# Reading the interface between a minibinder and Rhizobium MutT

The target is the Rhizobium protein annotated as DNA mismatch repair protein MutT, or possibly one domain of it: MEKPTSDPQQPSQPQSQQIGAICMRSQADGPEVLMITTRDTRRWMIPKGWPIDGLTPQEVAEREAWEEAGVVGKVKRKVFGEFRYVKILSDGREIEPLVSVYLIKVRRRKKRFPEMAERNVIWMKPAEAARHVREPELRKLLLAVARRFGGHHDLSPS

The starting design is a minibinder of 78 residues: QRFNYGGGADKDVADMEFFFEQYTKAVKELGISAADFAAAYKFVKKEMVPLLRQRPTADELREAIKALLREFLRQRRQ

Computed backbone of the complex, before any changes:
Amino acid sequence: MEKPTSDPQQPSQPQSQQIGAICMRSQADGPEVLMITTRDTRRWMIPKGWPIDGLTPQEVAEREAWEEAGVVGKVKRKVFGEFRYVKILSDGREIEPLVSVYLIKVRRRKKRFPEMAERNVIWMKPAEAARHVREPELRKLLLAVARRFGGHHDLSPS
Amino acid sequence: QRFNYGGGADKDVADMEFFFEQYTKAVKELGISAADFAAAYKFVKKEMVPLLRQRPTADELREAIKALLREFLRQRRQ
């Protein structure tokens, strides 16, 4: 068991942070979000991955959404929220990455994309997606999409 | 025509699609199986950023990807 270090000059553990993307589209009956299955456990999740040297978090979110879901869209600059999850590494260690989540407004979704053979990709209502994820904090973010992008906007210019 | 890597949001999307297009063509030219497609992509994409920064033509990128794909295949045989 590794004790926490109090030395502020030690580098943080870079693999403790990830970048995720909530890919959304507007529909007449409210927003939908794009959900993918994980490779190993086949659970519903949003696209996510580790930081990439030389890329901003927004660029990583855009890349992960493309590679894992075939999404081409506009990533919003401001972080939408965060969630933690438990990850078991190949050597048996347990870590708890913090995922910084960005919104992507989907412009198109390509049927051929890098991970197409490994992923199921499905549009879901945010409340439905929230019921399928295991992480309470991710559930809250998905429900927040429903509140922020549904129900309130005035669609009539009159 | 040289590809201009990293020039804004529209360019970032074009970069990923350009790379994937050449990857797909390279896979077809070398006869990489459908079963290896995702694993080979994961191997080759490690070089995506440095390759695209060289501003390659489509042919230059595809040949560089083919070289990486041959290395992927060699490692799998070992």
């Amino acid at each position: 068991m590794e004790k926490p270090t109090s030395d502020p000059q030690q580098p943080s553990q870079p693999q403790s942070q990830q970048i995720g993307a909530i890919c959304m589209r507007s529909q007449a009956d409210g927003p939908e979000v794009l959900m993918i299955t994980t490779r190993d456990t086949r659970r519903w999740m949003i696209p996510k991955g580790w930081p990439i040297d030389g890329l901003t978090p927004q660029e990583v979110a855009e890349r992960e959404a493309w590679e894992e879901a075939g999404v081409v869209g506009k990533v919003k600059r401001k972080v939408f929220g965060e969630f933690r999850y438990v990850k078991i590494l190949s050597d048996g260690r347990e870590i708890e990455p913090l995922v910084s989540v960005y919104l992507i407004k989907v412009r198109r979704r390509k049927k051929r994309f890098p991970e197409m053979a490994e992923r199921n990709v499905i549009w879901m209502k945010p409340a439905e997606a929230a019921r399928h994820v295991r992480e309470p904090e991710l559930r809250k973010l998905l429900l927040a999409v429903a509140r922020r992008f549904g129900g309130h906007h005035d669609l009539s210019p009159s | 025509q040289r590809f201009n890597y990293g020039g804004g949001a529209d360019k970032d999307v074009a970069d990923m699609e350009f790379f994937f297009e050449q990857y797909t063509k390279a896979v077809k030219e070398l006869g990489i199986s459908a079963a290896d497609f995702a694993a080979a992509y994961k191997f080759v994409k490690k070089e995506m950023v440095p390759l695209l920064r060289q501003r390659p033509t489509a042919d230059e990128l595809r040949e560089a990807i083919k070289a990486l794909l041959r290395e992927f295949l060699r490692q799998r045989r070992q």

The site centres on a target helix carrying E59, E62, R63, W66 and E67. Around it, the target presents a loop with G54 and L55, strands with V72, R107 and R108, a loop stretch from K110 to E115, and the charged residues R39 and E118. The binder meets this mixed surface mainly with its first two helices.

All structures and binding effects here are computed rather than measured, so they may be mistaken. Each candidate makes one substitution in the incumbent, the best design so far, and is compared with it. From here on, residues belong to the binder unless marked as the target's.

## 1. Candidate R53K

Against the starting design, R53K is predicted to be about equivalent. Position 53 lies in helix 2, where neither arginine nor lysine holds a steady contact with the target. The positive charge is conserved and there is little to lose in this pose, which fits the result. The starting design remains the incumbent.

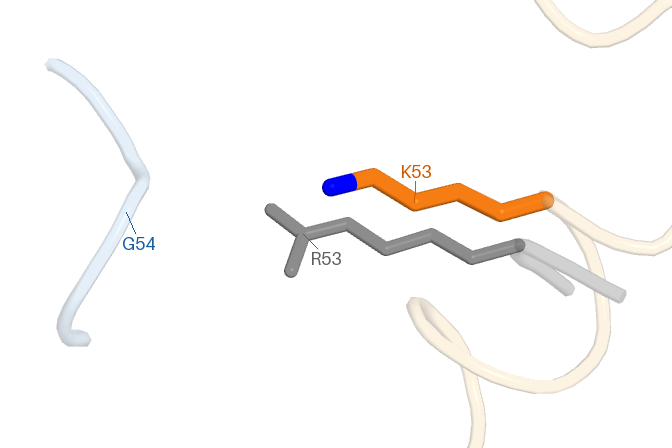
R53K beside target G54, with the old side chain in gray, the new one in orange and the target in blue. Throughout, dashed lines are the polar contacts of just the one model drawn; the description keeps to bonds found in a majority of the models.

## 2. Candidate Y41F

With Y41F on the binder, predicted affinity decreases. Y41, in helix 2, rests against target E67 and P114. Phenylalanine keeps the ring and drops the hydroxyl, which may matter beside an acidic side chain. However, the variant cannot be placed on the target with confidence, so there are no reliable new contacts to interpret. Tyrosine stays.

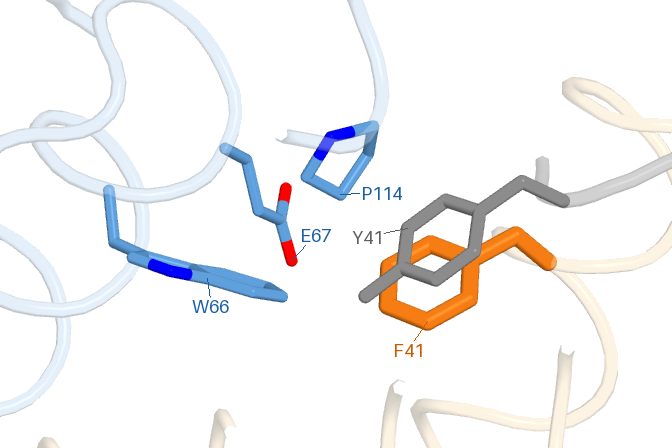
Y41F with target W66, E67 and P114.

## 3. Candidate K42R

K42R is computed to be affinity-enhancing. K42, in helix 2, sits near the like charge of target R39. Arginine has the same awkward neighbour but also forms a salt bridge with target E118, probably helped by its longer reach and broader charged group. Elsewhere, V13 gains packing against target E62. This candidate becomes the incumbent.

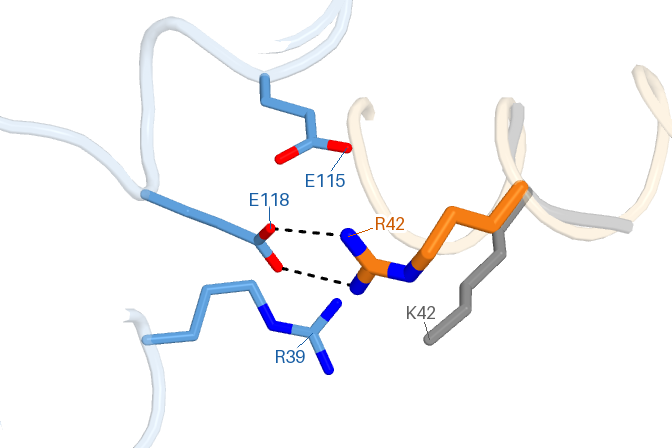
K42R with target R39, E115 and E118.

## 4. Candidate E17Q

The E17Q variant's predicted affinity sinks far below the incumbent's. From helix 1, E17 forms salt bridges with target R108 and K110. Glutamine is about the same size but neutral, and manages only a hydrogen bond to target K110. Because the shape changes so little, the missing charge is the likely cause. Glutamate is retained.

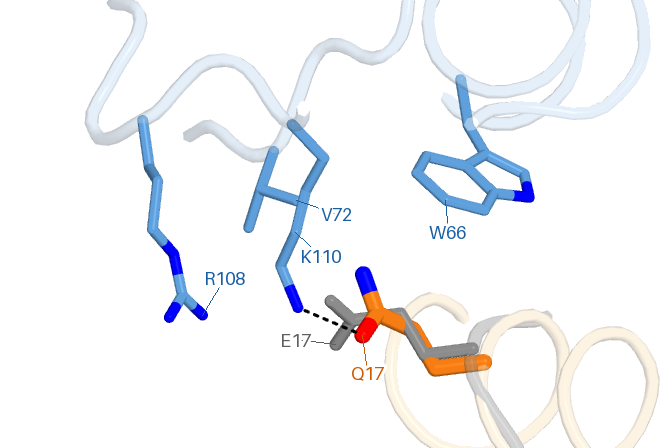
E17Q with target W66, V72, R108 and K110.

## 5. Candidate A9D

Where A9D is made, modelled affinity is roughly preserved. A9, in helix 1, only grazes target E62 and V75, and aspartate finds no lasting partner. The added charge seems to stay far enough from the target to matter little. The substitution is not carried forward.

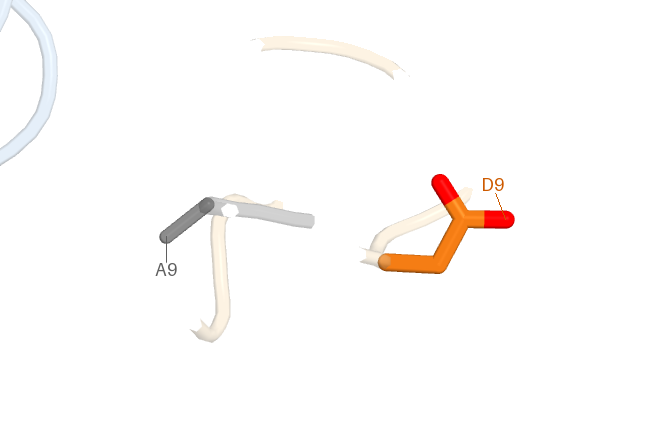
A9D, with the old binder laid onto the new pose and no target residue close enough to be drawn.

## 6. Candidate A38L

Should A38L be made, recognition of the target is expected to deteriorate. A38, in helix 2, lies against target E118, and leucine extends that packing to target E115. But R42 switches its salt bridge from target E118 to target E115, while Y41 loses its packing on target E67, as does M48 on target R63. The extra bulk appears to disturb its neighbours, and alanine stays.

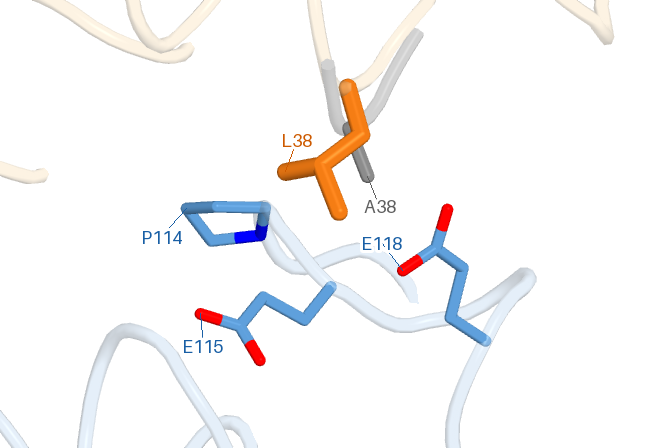
A38L with target P114, E115 and E118.

## 7. Candidate F20I

Against the incumbent, F20I is predicted to be far worse. F20, in helix 1, nestles among target W66, R112, F113 and P114, of which isoleucine reaches only W66. The pose shifts, V13 leaves target V72, and E17 loses its salt bridge to target K110. A shorter, branched side chain apparently cannot replace the flat ring, despite being hydrophobic. Phenylalanine is kept.

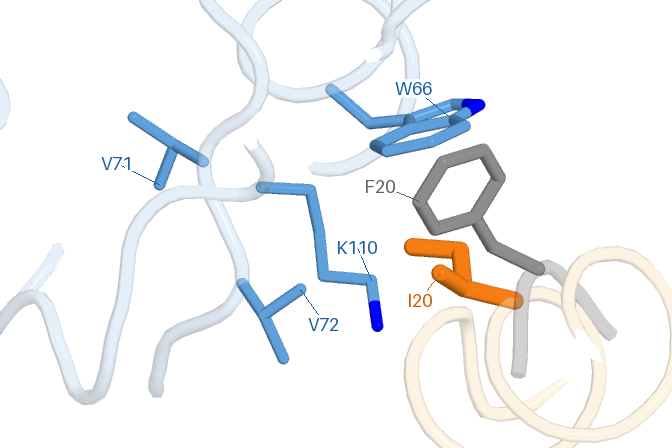
F20I with target W66, V71, V72 and K110, the old binder laid onto the new pose.

## 8. Candidate D12L

With D12L on the binder, predicted affinity increases. D12, in helix 1, lies near the like charges of target E59 and E62 in the starting design and only brushes target E59 in the incumbent. Leucine packs against that glutamate. The gain plausibly comes from removing a negative charge beside an acidic patch while adding contact surface. The new incumbent is D12L/K42R.

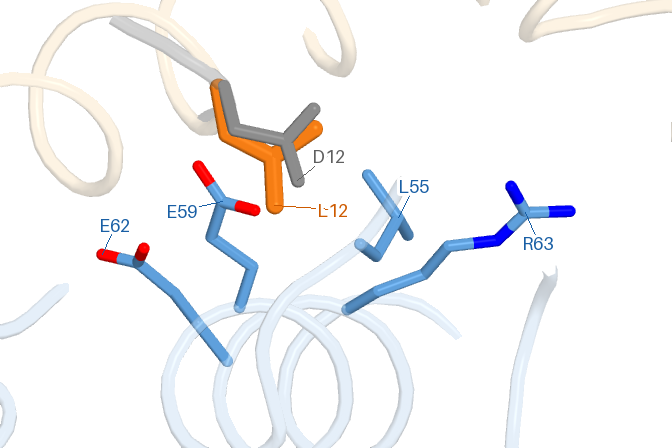
D12L with target L55, E59, E62 and R63.

## 9. Candidate M48E

M48E is computed to be affinity-lowering. M48, in helix 2, leans on target R63. Glutamate makes a salt bridge with that arginine but also brings its charge close to target E67. K45 gains packing on target E67 and loses a backbone hydrogen bond with target R63, and V49 comes away from target L55. These costs seem to outweigh the new bridge, and the incumbent stands.

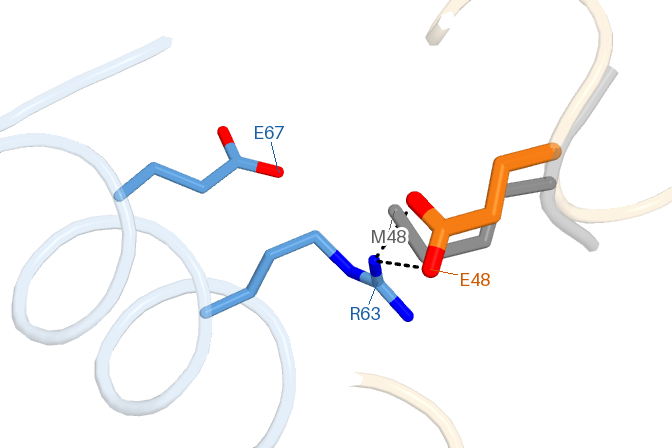
M48E with target R63 and E67.

## 10. Candidate K46H

The K46H variant's predicted affinity stays about level with the incumbent's. K46, in helix 2, has no persistent contact with the target, and histidine merely skims target R63. So light a touch would be expected to change little. Lysine stays.

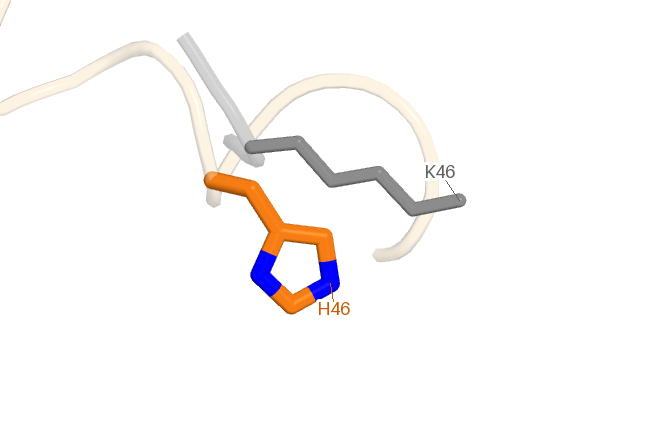
K46H, with no target residue near enough to be drawn.

## 11. Candidate M48D

Where M48D is made, modelled affinity climbs. Like glutamate, aspartate trades methionine's packing for a salt bridge with target R63 and sits near target E67, so these contacts alone cannot explain the opposite outcomes.

This time the pose shifts. Y5 gains packing on target L55 and a backbone hydrogen bond with target E59, and R53 hydrogen-bonds to the backbone of target G54. In exchange, Y41 loses a hydrogen bond to target E67, and R42 stops packing on target R39. The shorter acid may draw the binder into a better overall fit. The incumbent is now D12L/K42R/M48D.

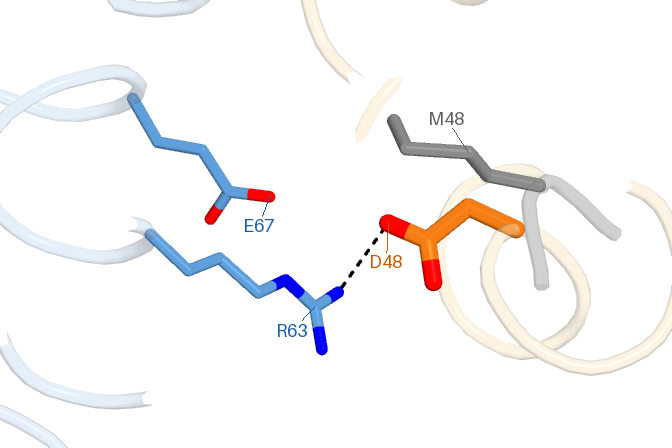
M48D with target R63 and E67.

## 12. Candidate K46H

Should K46H be made in this newer incumbent, recognition is expected to deteriorate. Neither residue at this helix 2 position engages the target steadily, so local contacts offer no explanation, although the backbone hydrogen bond between Y5 and target E59 disappears. A substitution that is neutral in one background can be costly in another. Lysine again stays.

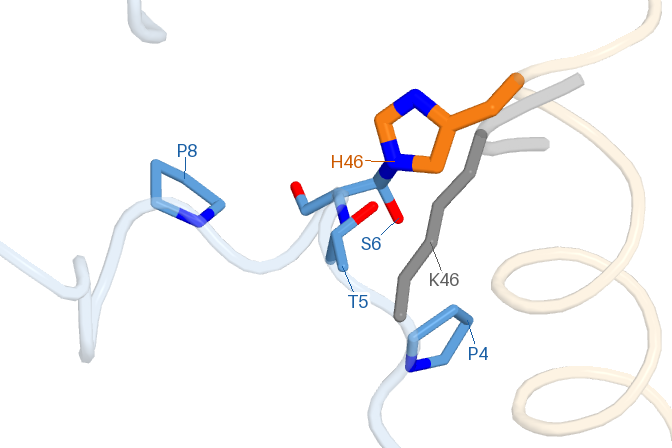
K46H with target P4, T5, S6 and P8.

## 13. Candidate V13Y

Compared with the incumbent, V13Y is predicted to be worse. V13, in helix 1, touches target E62 and V72. Tyrosine keeps both, packs on target G73 and hydrogen-bonds to its backbone. L12 also gains packing on target E62, as does R42 on target R39.

Yet Y5 and R53 lose their hydrogen bonds to target E59 and G54, and E17 no longer rests on target W66. Accommodating the large ring seems to cost more than it returns, and valine is retained.

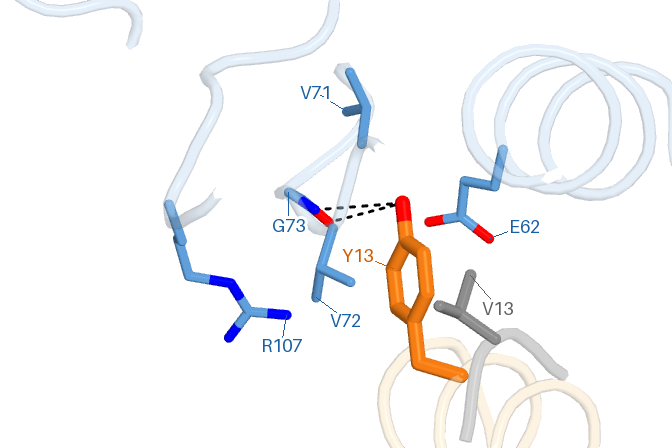
V13Y with target E62, V71, V72, G73 and R107.

## 14. Candidate E17D

With E17D on the binder, predicted affinity falls steeply. E17 lies against target W66 and bridges to target R108 and K110, whereas the shorter aspartate keeps only the lysine bridge. Y41 regains its hydrogen bond to target E67, but D10 loses its salt bridge to target R107, F20 its packing on target R112, and Y5 its bond to target E59. Read alongside E17Q, this suggests that the position needs both charge and reach. Glutamate stays.

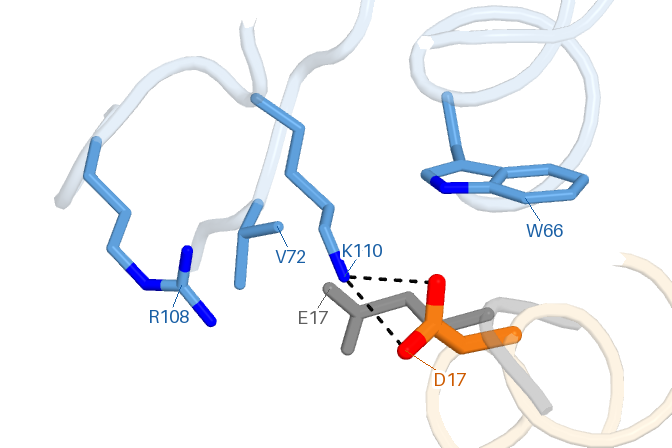
E17D with target W66, V72, R108 and K110.

## 15. Candidate Y5Q

Y5Q is computed to lower affinity. Y5 sits in a loop near the binder's N terminus, packing on target L55 and making a backbone hydrogen bond with target E59. Glutamine holds neither contact, and the pose shifts. The ring probably steadies the loop by resting on the leucine. Tyrosine is kept.

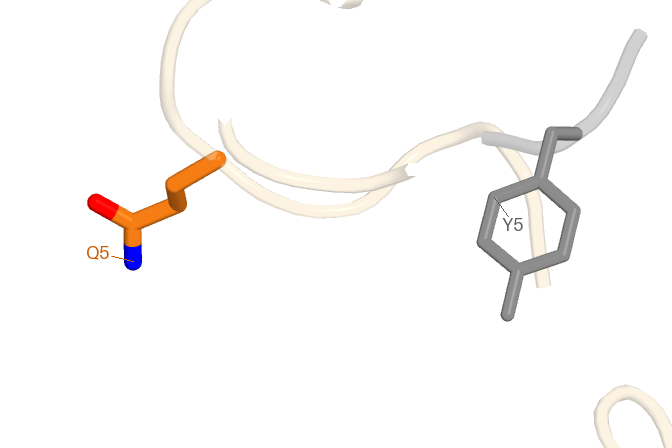
Y5Q, with the old binder laid onto the new pose and no target residue within drawing range.

## 16. Candidate Y41F

In the present background, the Y41F variant's predicted affinity sinks far below the incumbent's. Both rings pack on target E67 and P114, but the pose shifts. K45 gains packing on target E67, while Y5 lets go of target L55 and E59, and R53 of target G54.

Both Y41F candidates thus favor the hydroxyl. Its role is uncertain, since this incumbent already lacks the hydrogen bond from Y41 to target E67. Tyrosine stays.

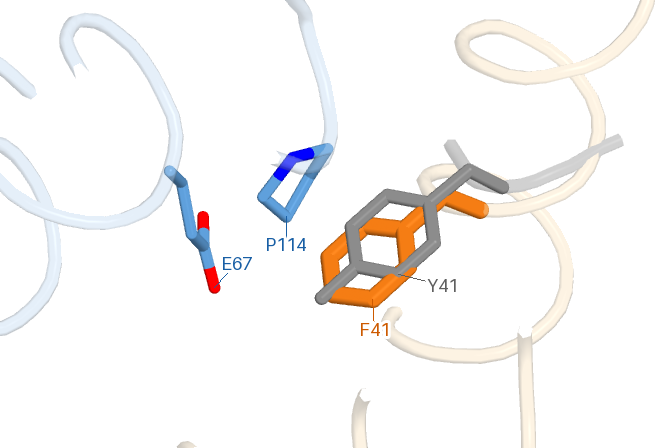
Y41F with target E67 and P114.

## 17. Candidate F20Y

Where F20Y is made, modelled affinity drops sharply. Tyrosine packs on target W66, R112, F113 and P114, just as phenylalanine does. Elsewhere, Y41 gains a hydrogen bond to target E67 and Y5 loses its bond to target E59. The contacts do not account for so large a loss, though burying a hydroxyl without a partner is one possible cause. Phenylalanine is retained.

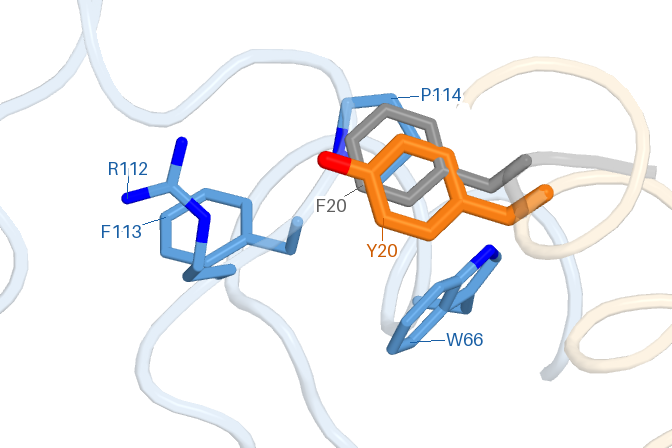
F20Y with target W66, R112, F113 and P114.

## 18. Candidate R42A

Should R42A be made, recognition is expected to deteriorate greatly. Alanine escapes the like charge of target R39 but gives up the salt bridge to target E118 and makes no stable contact of its own. Y5 also loses its hold on target L55 and E59, and R53 its bond to target G54. As with K42R, the bridge appears to be worth the nearby repulsion. Arginine stays.

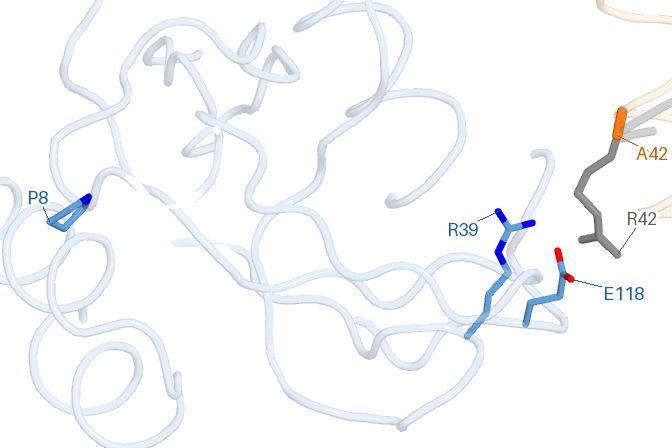
R42A with target P8, R39 and E118.

## The best design of the series

D12L/K42R/M48D ranks highest, with a confidently modelled interface and predicted binding far better than that of the starting design.

Its sequence is: QRFNYGGGADKLVADMEFFFEQYTKAVKELGISAADFAAAYRFVKKEDVPLLRQRPTADELREAIKALLREFLRQRRQ

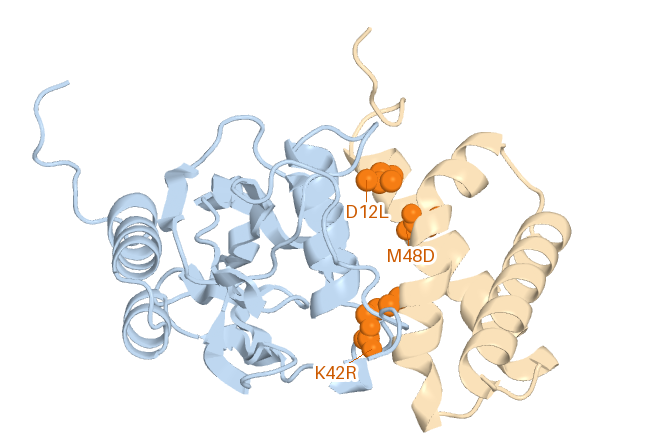
The whole final complex, with the target in pale blue, the binder in pale orange and the side chains that differ from the start as orange spheres.

## What this target wants from a binder

On helix 1, the predictions favor phenylalanine at position 20, set among target W66, R112, F113 and P114, and glutamate at 17, long enough to reach both target R108 and K110. They prefer leucine to aspartate at 12, beside target E59, and compact valine to tyrosine at 13.

On helix 2, they favor a small residue at 38, tyrosine at 41 against target E67 and P114, and arginine at 42 to pair with target E118. At 48, aspartate is the preferred partner for target R63. In the resulting pose, tyrosine at loop position 5 extends the interface to target L55. Positions 9 and 53 tolerate the substitutions tried, though only the earlier pose is tested.

The predictions argue against shortening or neutralizing E17, replacing the ring of F20 or adding a hydroxyl to it, removing the hydroxyl of Y41, and truncating R42. They also disfavor glutamine at 5, glutamate at 48 and, once D48 is present, histidine at 46. Extra bulk at 13 or 38 is best avoided too, since the modelled contacts it adds come with losses elsewhere in the interface.